Scientist: The target is elongation factor 1-beta from Artemia salina: ANIDLKAEKGQEQLNELLANKSYLQGYEPSQEDVAAFNQLNKAPSDKFPYLLRWYKHISSFSDAEKKGFPGIPTSASKEEDDDVDLFGSDEEDEEAEKIKAERMKAYSDKKSKKPAIVAKSSVILDIKPWDDETDMAEMEKLVRSVQMDGLVWGAAKLIPLAYGIKKLSIMCVVEDDKVSIDELQEKISEFEDFVQSVDIAAFNKV

The starting design is an 83-residue minibinder: SKEEIIRENRRNVERLGDAVEEVGGERRDLRRMLRILREKMDVLWDIIVRNKDDPDLVRRILRMLKELRKLRIRVLDRIARNQ

Structure prediction before any mutation:
Amino acid sequence: ANIDLKAEKGQEQLNELLANKSYLQGYEPSQEDVAAFNQLNKAPSDKFPYLLRWYKHISSFSDAEKKGFPGIPTSASKEEDDDVDLFGSDEEDEEAEKIKAERMKAYSDKKSKKPAIVAKSSVILDIKPWDDETDMAEMEKLVRSVQMDGLVWGAAKLIPLAYGIKKLSIMCVVEDDKVSIDELQEKISEFEDFVQSVDIAAFNKV
Amino acid sequence: SKEEIIRENRRNVERLGDAVEEVGGERRDLRRMLRILREKMDVLWDIIVRNKDDPDLVRRILRMLKELRKLRIRVLDRIARNQ
Repeated sequence: ANIDLKAEKGQEQLNELLANKSYLQGYEPSQEDVAAFNQLNKAPSDKFPYLLRWYKHISSFSDAEKKGFPGIPTSASKEEDDDVDLFGSDEEDEEAEKIKAERMKAYSDKKSKKPAIVAKSSVILDIKPWDDETDMAEMEKLVRSVQMDGLVWGAAKLIPLAYGIKKLSIMCVVEDDKVSIDELQEKISEFEDFVQSVDIAAFNKV
Repeated sequence: SKEEIIRENRRNVERLGDAVEEVGGERRDLRRMLRILREKMDVLWDIIVRNKDDPDLVRRILRMLKELRKLRIRVLDRIARNQ
């Protein structure tokens, strides 16, 4: 359908459509997702949570990867046999990179405007387990075992999600110049038997 | 509907299982498969949260999550062997 994704109503329609699925079609991203992503041009409001989830996911692919998504049948194979060439860049890839760069630049500008004193941020991480059988006490112990210069762990709590499943919500204070949040998330994700995902629930300058 | 949600997502998990078997050994492709698997898990978690009052639906979605976890472990094992 021709949904006008530049209008709020179109975004609402797509958000509802994405509530129960990852992609507009099938089990993997396709050119339909790329087309919708390009029409949006920028990240949607968090009042459309499933659209935002999808947008972040599609945005994580490079221009080369997006070019290689299935859509219009071609004689060329889509398989992984070509690391880069089949996923060459085009106009939509440039816009995705520009949006990612703008978001990263805004975050970077915020950090660079901090005073010369030691700048700190309060971060709340939401960490989801794989299932209801995951030992959440052991997960918290493992998370707290992560040590980085400038990182201080704070309070944690378990937040019920549904039917015996809880997520770990844990606060930390980080020195902005010393701690990379991306690196912290990566280190936590290394506890592969316990951690399904690590999301930033809050990020506030202290 | 509930049954449509289950049917479509179960089919997609099955197709992801096939895709994991077919993915090549390149580290880049294996890491891309991990991102696709995580996205499906995020969708399934969103379904659980919205439907926490329906224990039959939650149980059926949890079973799919356990299948996806097995697929993720298989991909991670392949990445570890290819270092």

Where do they meet?

Colleague: The binder's second helix crosses target Ser22, Arg53 and Trp130. Its first helix touches target Asn20 and Tyr27, and its third reaches target Asp131 and Tyr163. Every structure and outcome here is a computed prediction, not a measurement.

Scientist: Briefly, Arg15Trp+Arg32Phe+Ile36Leu in the binder, and binding?

Colleague: Predicted to suffer greatly. The original residues touch target Tyr27, Phe61 and Pro29, respectively. The variant cannot be placed reliably, so the cause is unclear.

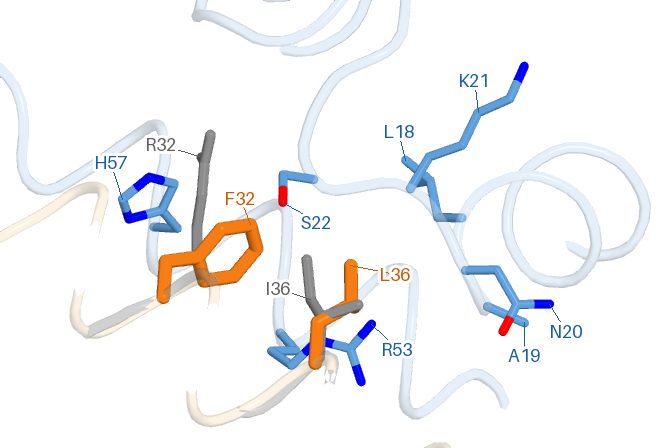
Ile36Leu and Arg32Phe near target Ser22 and Arg53, with the old binder overlaid on the new pose, old side chains gray, new ones orange and target residues blue. In every panel, a dashed line is a polar contact in that particular model; the text follows the consensus of the predictions, so the two can differ.

Scientist: Would Val43Tyr+Ile48Tyr+Arg72Val hurt binding?

Colleague: Yes, it's predicted to hurt badly, leaving the arrangement uncertain. Binder Val43 nestles against target Asn20, Lys21, Ser22 and Arg53, where tyrosine may be too bulky.

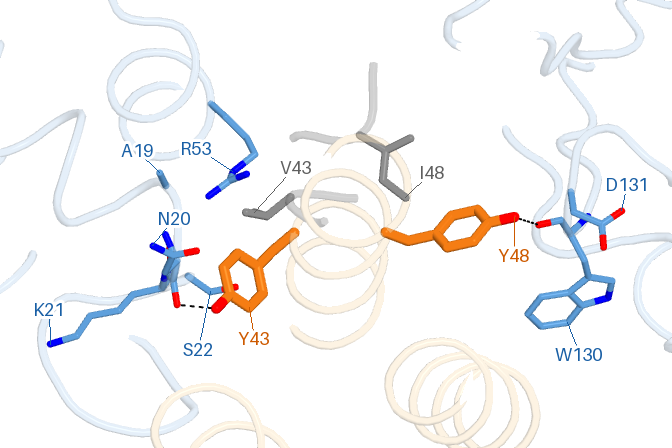
Val43Tyr and Ile48Tyr with target Ser22, Arg53 and Trp130.

Scientist: Might Ile36Glu+Glu39Leu+Lys40Leu bind more poorly?

Colleague: No, predicted binding is similar. Binder Leu39 gives up a salt bridge to target Arg53 but packs against it and Tyr23, perhaps compensating. Binder Glu36 approaches the target's like-charged Glu28.

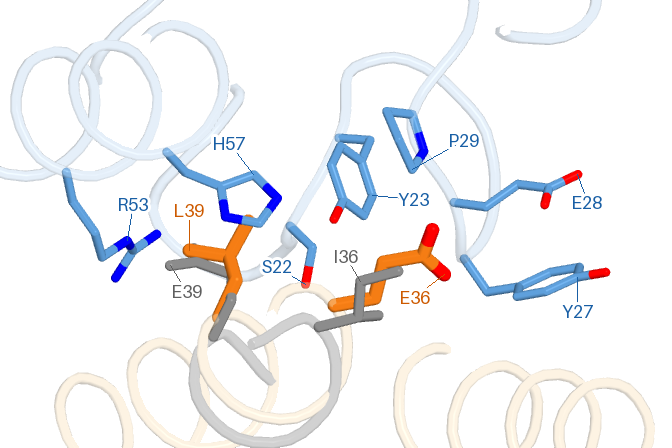
Glu39Leu and Ile36Glu with target Tyr23, Glu28 and Arg53.

Scientist: What affinity change is expected for Ile5Asn+Met41Phe+Trp45Leu?

Colleague: Essentially none is predicted. Binder Phe41 keeps target Trp130 and adds Gln196, while binder Leu45 loses target Pro129 but retains Lys128, Leu161 and Ile165. A smaller hydrophobic residue seems tolerable there.

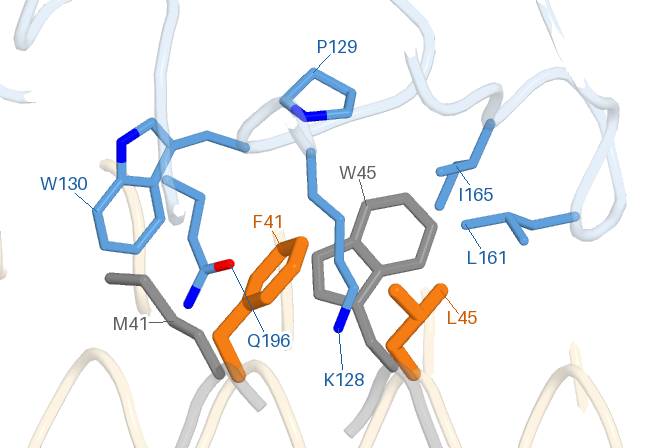
Trp45Leu and Met41Phe with target Trp130, Leu161 and Ile165.

Scientist: Is binding preserved, improved or reduced following Asn12Asp+Arg35Phe+Val43Trp?

Colleague: Greatly reduced, in a prediction with no dependable placement. Phenylalanine cannot reproduce binder Arg35's salt bridge to target Glu65, and tryptophan may overcrowd position 43.

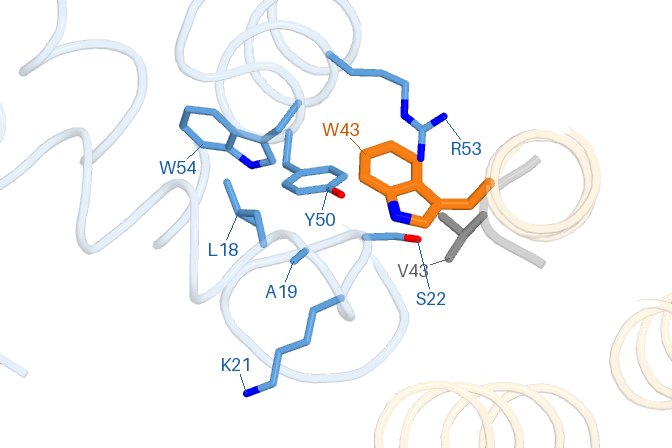
Val43Trp with target Lys21, Ser22 and Arg53.

Scientist: In short, what does Glu39Arg+Ile47Glu+Arg72Tyr do?

Colleague: It impairs predicted binding. Binder Arg39 gains backbone hydrogen bonds but puts positive charge beside target Arg53, formerly its salt-bridge partner. The binder shifts, and its residue 72 leaves target Trp130.

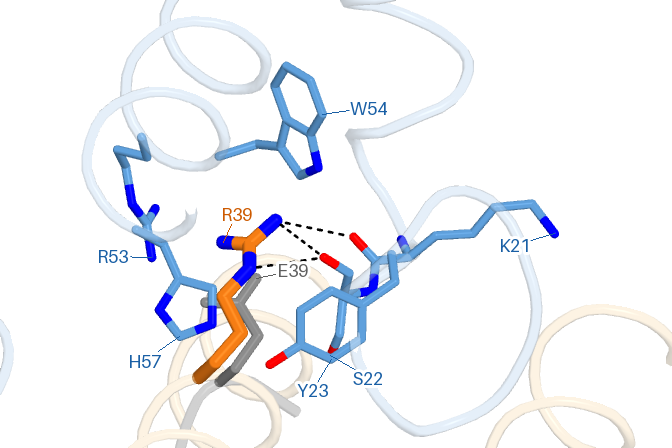
Glu39Arg with target Ser22, Arg53 and His57.

Scientist: Would Ile36Gln+Glu39Arg+Lys52Gly weaken the grip?

Colleague: Yes, severely, by prediction. The new contacts are uncertain, though reversing the charge facing target Arg53 could contribute.

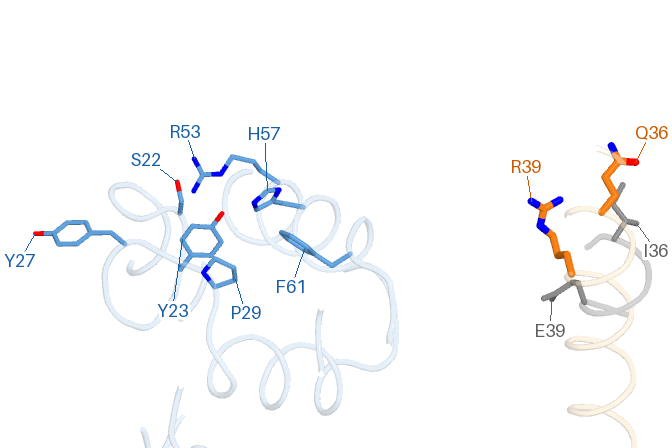
Glu39Arg and Ile36Gln with target Pro29 and Arg53.

Scientist: Might Arg15Val+Arg32Asn+Arg72Phe bind less well?

Colleague: Yes, much poorer binding is expected. These arginines lie against target Tyr27, Phe61 and Trp130, and arginine suits aromatic faces. Without a trustworthy new arrangement, that explanation stays tentative.

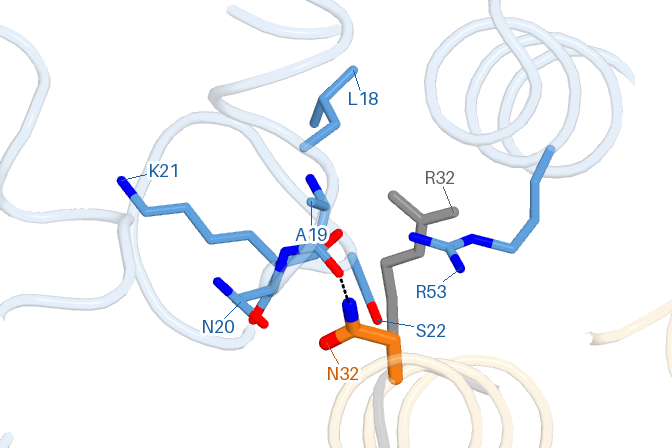
Arg32Asn near target Asn20 and Arg53, with the old binder overlaid on the new pose.

Scientist: How should affinity change with Asn12Glu+Trp45Tyr+Arg72Tyr?

Colleague: Hardly at all, as modelled. Binder Tyr45 keeps target Leu161 and Ile165 and hydrogen-bonds to Pro129's backbone, while binder Tyr72 stays on target Trp130. The main packing apparently survives.

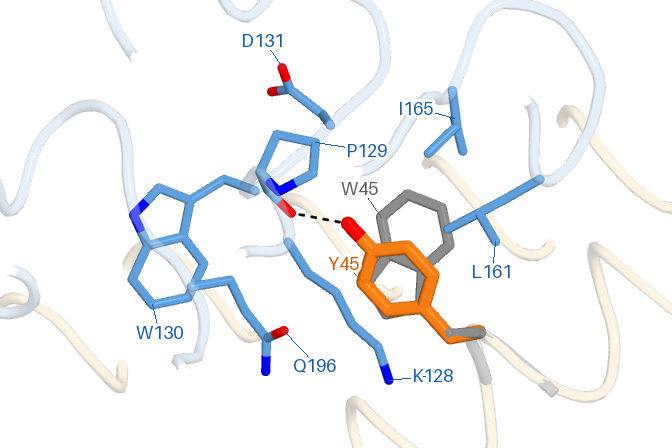
Trp45Tyr with target Pro129, Leu161 and Ile165.

Scientist: Does Ile36Arg+Val43Phe+Asp46Glu preserve, improve or reduce binding?

Colleague: It sharply reduces predicted binding, and no clear pose emerges. Position 43 again gains a ring, and lengthening binder Asp46 might disturb its salt bridge to target Arg53.

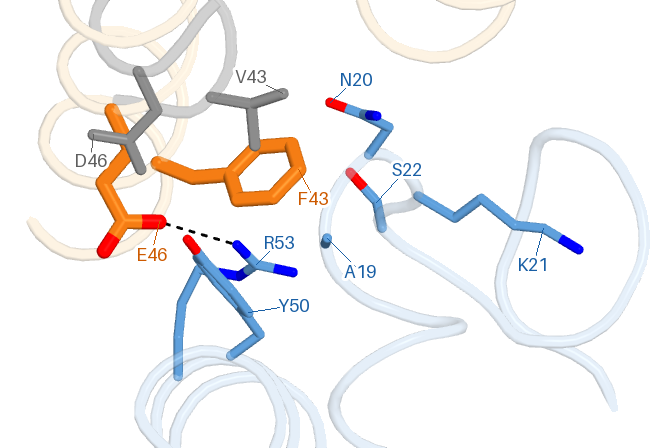
Val43Phe and Asp46Glu with target Tyr50 and Arg53.

Scientist: Briefly, Gly24Lys+Arg32Tyr+Arg38Lys+Val49Lys and binding?

Colleague: Predicted to weaken. Binder Lys38 gains a salt bridge to target Asp199, but Lys49 only grazes target Leu161, where valine packed, and binder Met41 leaves target Trp130. Lost hydrophobic contact may outweigh the charge pair.

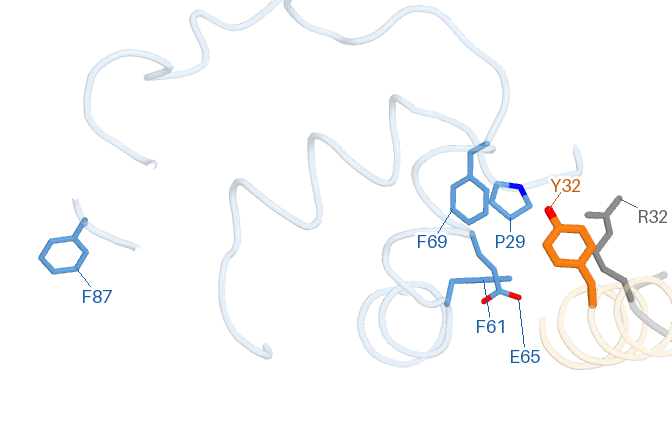
Arg32Tyr with target Phe61 and Glu65.

Scientist: Would Val23His+Asp29Arg+Val43Tyr hurt?

Colleague: Yes, a large loss is predicted. Binder Tyr43 hydrogen-bonds to target Asn20's backbone, while binder Asn9 and Ile47 lose that residue. The other mutated positions make no lasting target contact, suggesting that bulk at 43 is responsible.

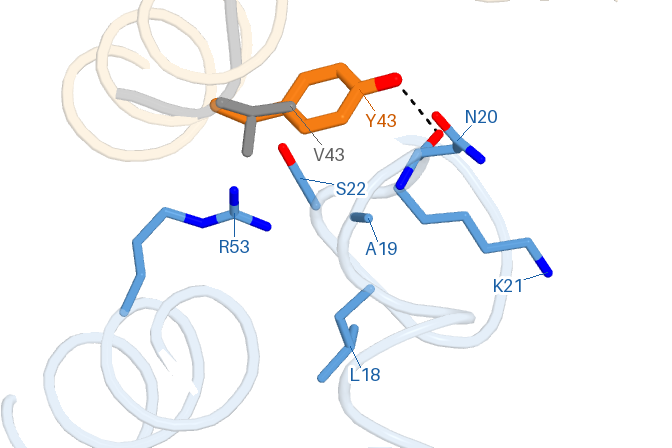
Val43Tyr with target Asn20, Lys21 and Arg53.

Scientist: Might Glu39Arg+Lys66Arg+Val75Glu bind more poorly?

Colleague: Yes, far poorer binding is expected. Binder Arg39 trades target Arg53 for Glu65, and binder Arg66 adds a salt bridge to target Asp132. However, the binder shifts, and its Asn9, Leu16 and Arg32 lose contacts, which may cost more.

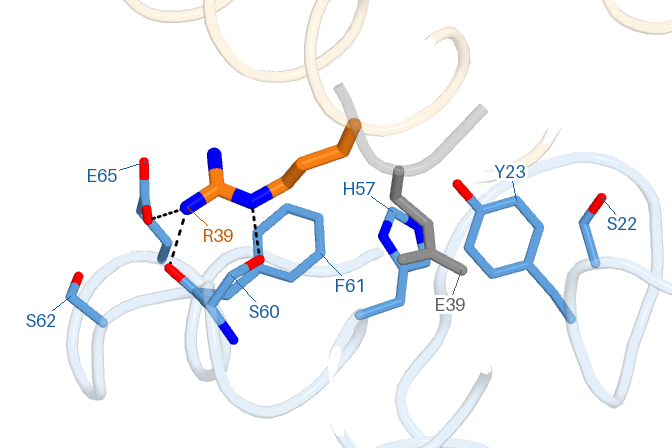
Glu39Arg with target Ser60, Phe61 and Glu65.

Scientist: What affinity change is expected for Arg35Tyr+Ile36Lys+Arg38Phe+Pro55Ile?

Colleague: A large predicted decrease. Binder Arg35 engages target Ser60, Phe61 and Glu65, and tyrosine lacks its charge, but the variant's placement is too doubtful to assign blame.

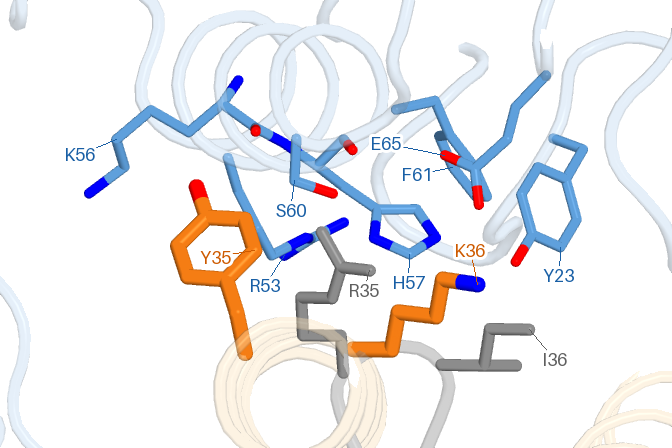
Arg35Tyr and Ile36Lys with target Ser60, Phe61 and Glu65.

Scientist: Is binding preserved, improved or reduced after Asn9Thr+Arg35Gln+Met41Asn?

Colleague: Predicted binding falls steeply, with no settled pose. Losing binder Arg35's charge, or Met41's hydrophobic contact with target Trp130, could matter.

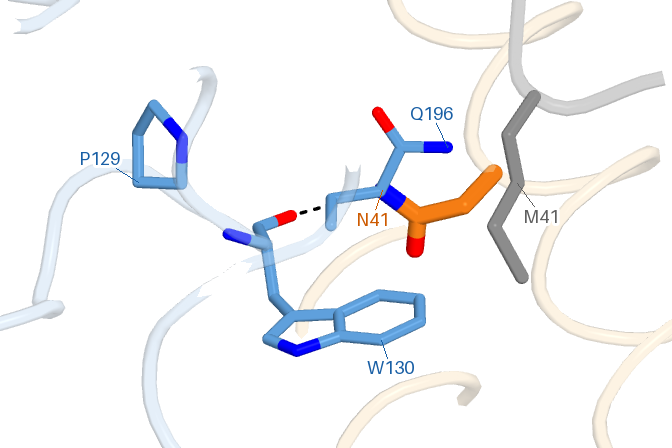
Met41Asn with target Pro129, Trp130 and Gln196.

Scientist: In brief, Arg38Glu+Glu39His+Arg69Lys?

Colleague: It improves predicted binding, replacing the starting sequence as the best design so far. Binder His39 loses the salt bridge but hydrogen-bonds to target Ser22's backbone and packs against Tyr23, Arg53 and His57, plausibly a snugger fit. Binder Glu38 releases target Ser197, and binder Lys69 still pairs with target Asp131. The trial isolates none of these.

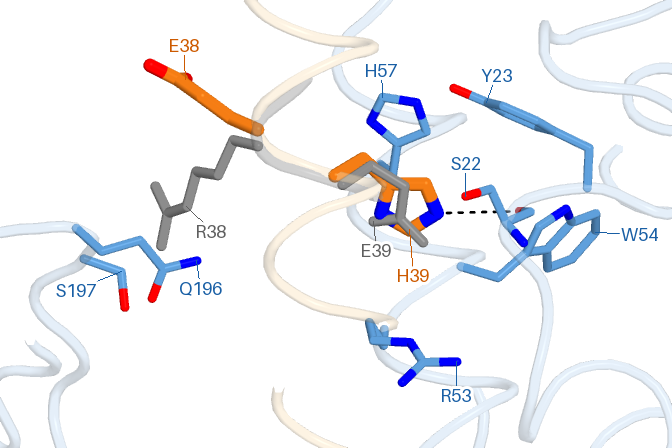
Glu39His and Arg38Glu with target Ser22, Arg53 and Ser197.

Scientist: On that design, would His39Lys+Asp42Glu+Arg72Asn hurt?

Colleague: Yes, it's predicted to hurt greatly. Binder His39 and Asp42 both touch target Arg53, which might repel lysine, though the new geometry is unreliable.

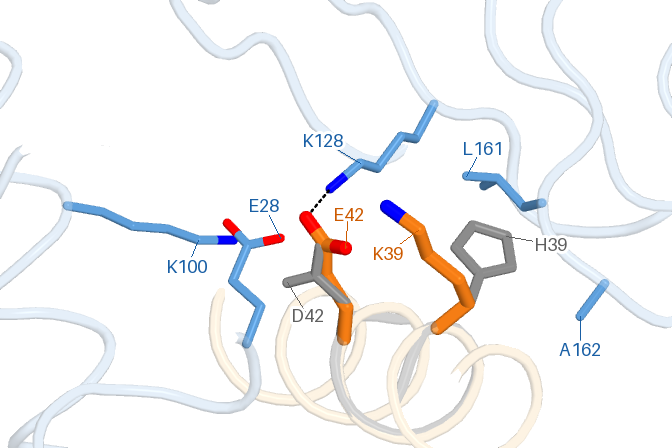
His39Lys and Asp42Glu near target Lys128 and Leu161, with the old binder overlaid on the new pose.

Scientist: Might Asn9His+Asp42Met+Trp45Phe+Arg50Glu bind more poorly?

Colleague: No, better binding is predicted, and all four mutations carry forward. Binder Met42 keeps target Arg53 and adds Gln196. Binder Phe45 loses tryptophan's hydrogen bonds but adds target Trp130, so nonpolar packing may explain the gain. Binder His9 still bonds to target Asn20, while binder Glu50 retains only target Tyr50.

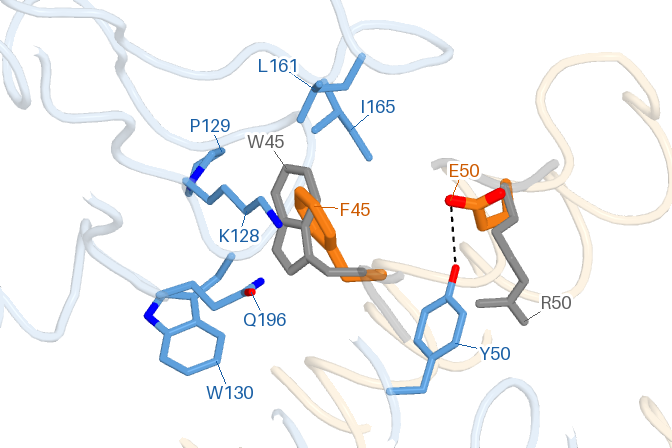
Trp45Phe and Arg50Glu with target Tyr50, Trp130 and Leu161.

Scientist: What affinity change is expected from Arg15Glu+Lys40His+Leu76Lys?

Colleague: A slight predicted increase, so these are kept. Where binder Lys40 merely brushed target Ser22, histidine hydrogen-bonds to it and to Tyr27's backbone. Binder Lys76 forms salt bridges with target Glu192 and Asp193, which leucine cannot. Either may help, while binder Glu15 stays against target Tyr27.

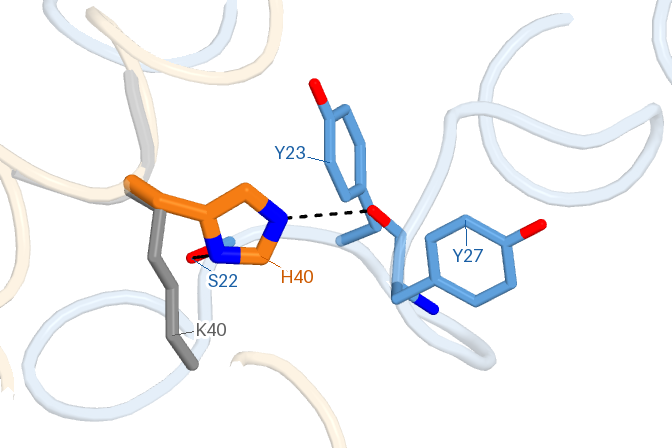
Lys40His with target Ser22, Tyr23 and Tyr27.

Scientist: Which design is best overall?

Colleague: The one combining Arg38Glu+Glu39His+Arg69Lys, Asn9His+Asp42Met+Trp45Phe+Arg50Glu and Arg15Glu+Lys40His+Leu76Lys. It has a confidently modelled interface and is predicted to bind far better than the start: SKEEIIREHRRNVEELGDAVEEVGGERRDLRRMLRILEHHMMVLFDIIVENKDDPDLVRRILRMLKELKKLRIRVKDRIARNQ

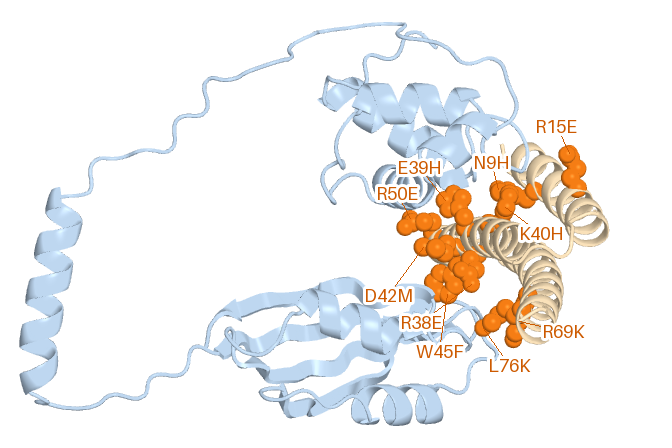
The final complex, with the target pale blue, the binder pale orange and mutated side chains as orange spheres.

Scientist: What does this target want from a binder?

Colleague: The mutations come in groups, so individual preferences are inferred. On the binder's second helix, the predictions favor histidines at 39 and 40, packing and hydrogen-bonding around target Ser22, and hydrophobic residues at 41, 42, 45 and 49, toward target Trp130, Gln196 and Leu161. They favor keeping binder Arg35 and Asp46 for their salt bridges, and a small valine at 43. On the third helix, positive residues at 66, 69, 72 and 76 complement the target's acidic loops.

They disfavor aromatic bulk at 43, positive charge at 39 near target Arg53, replacing binder Arg35 and, more tentatively, polar residues at 41 or 49.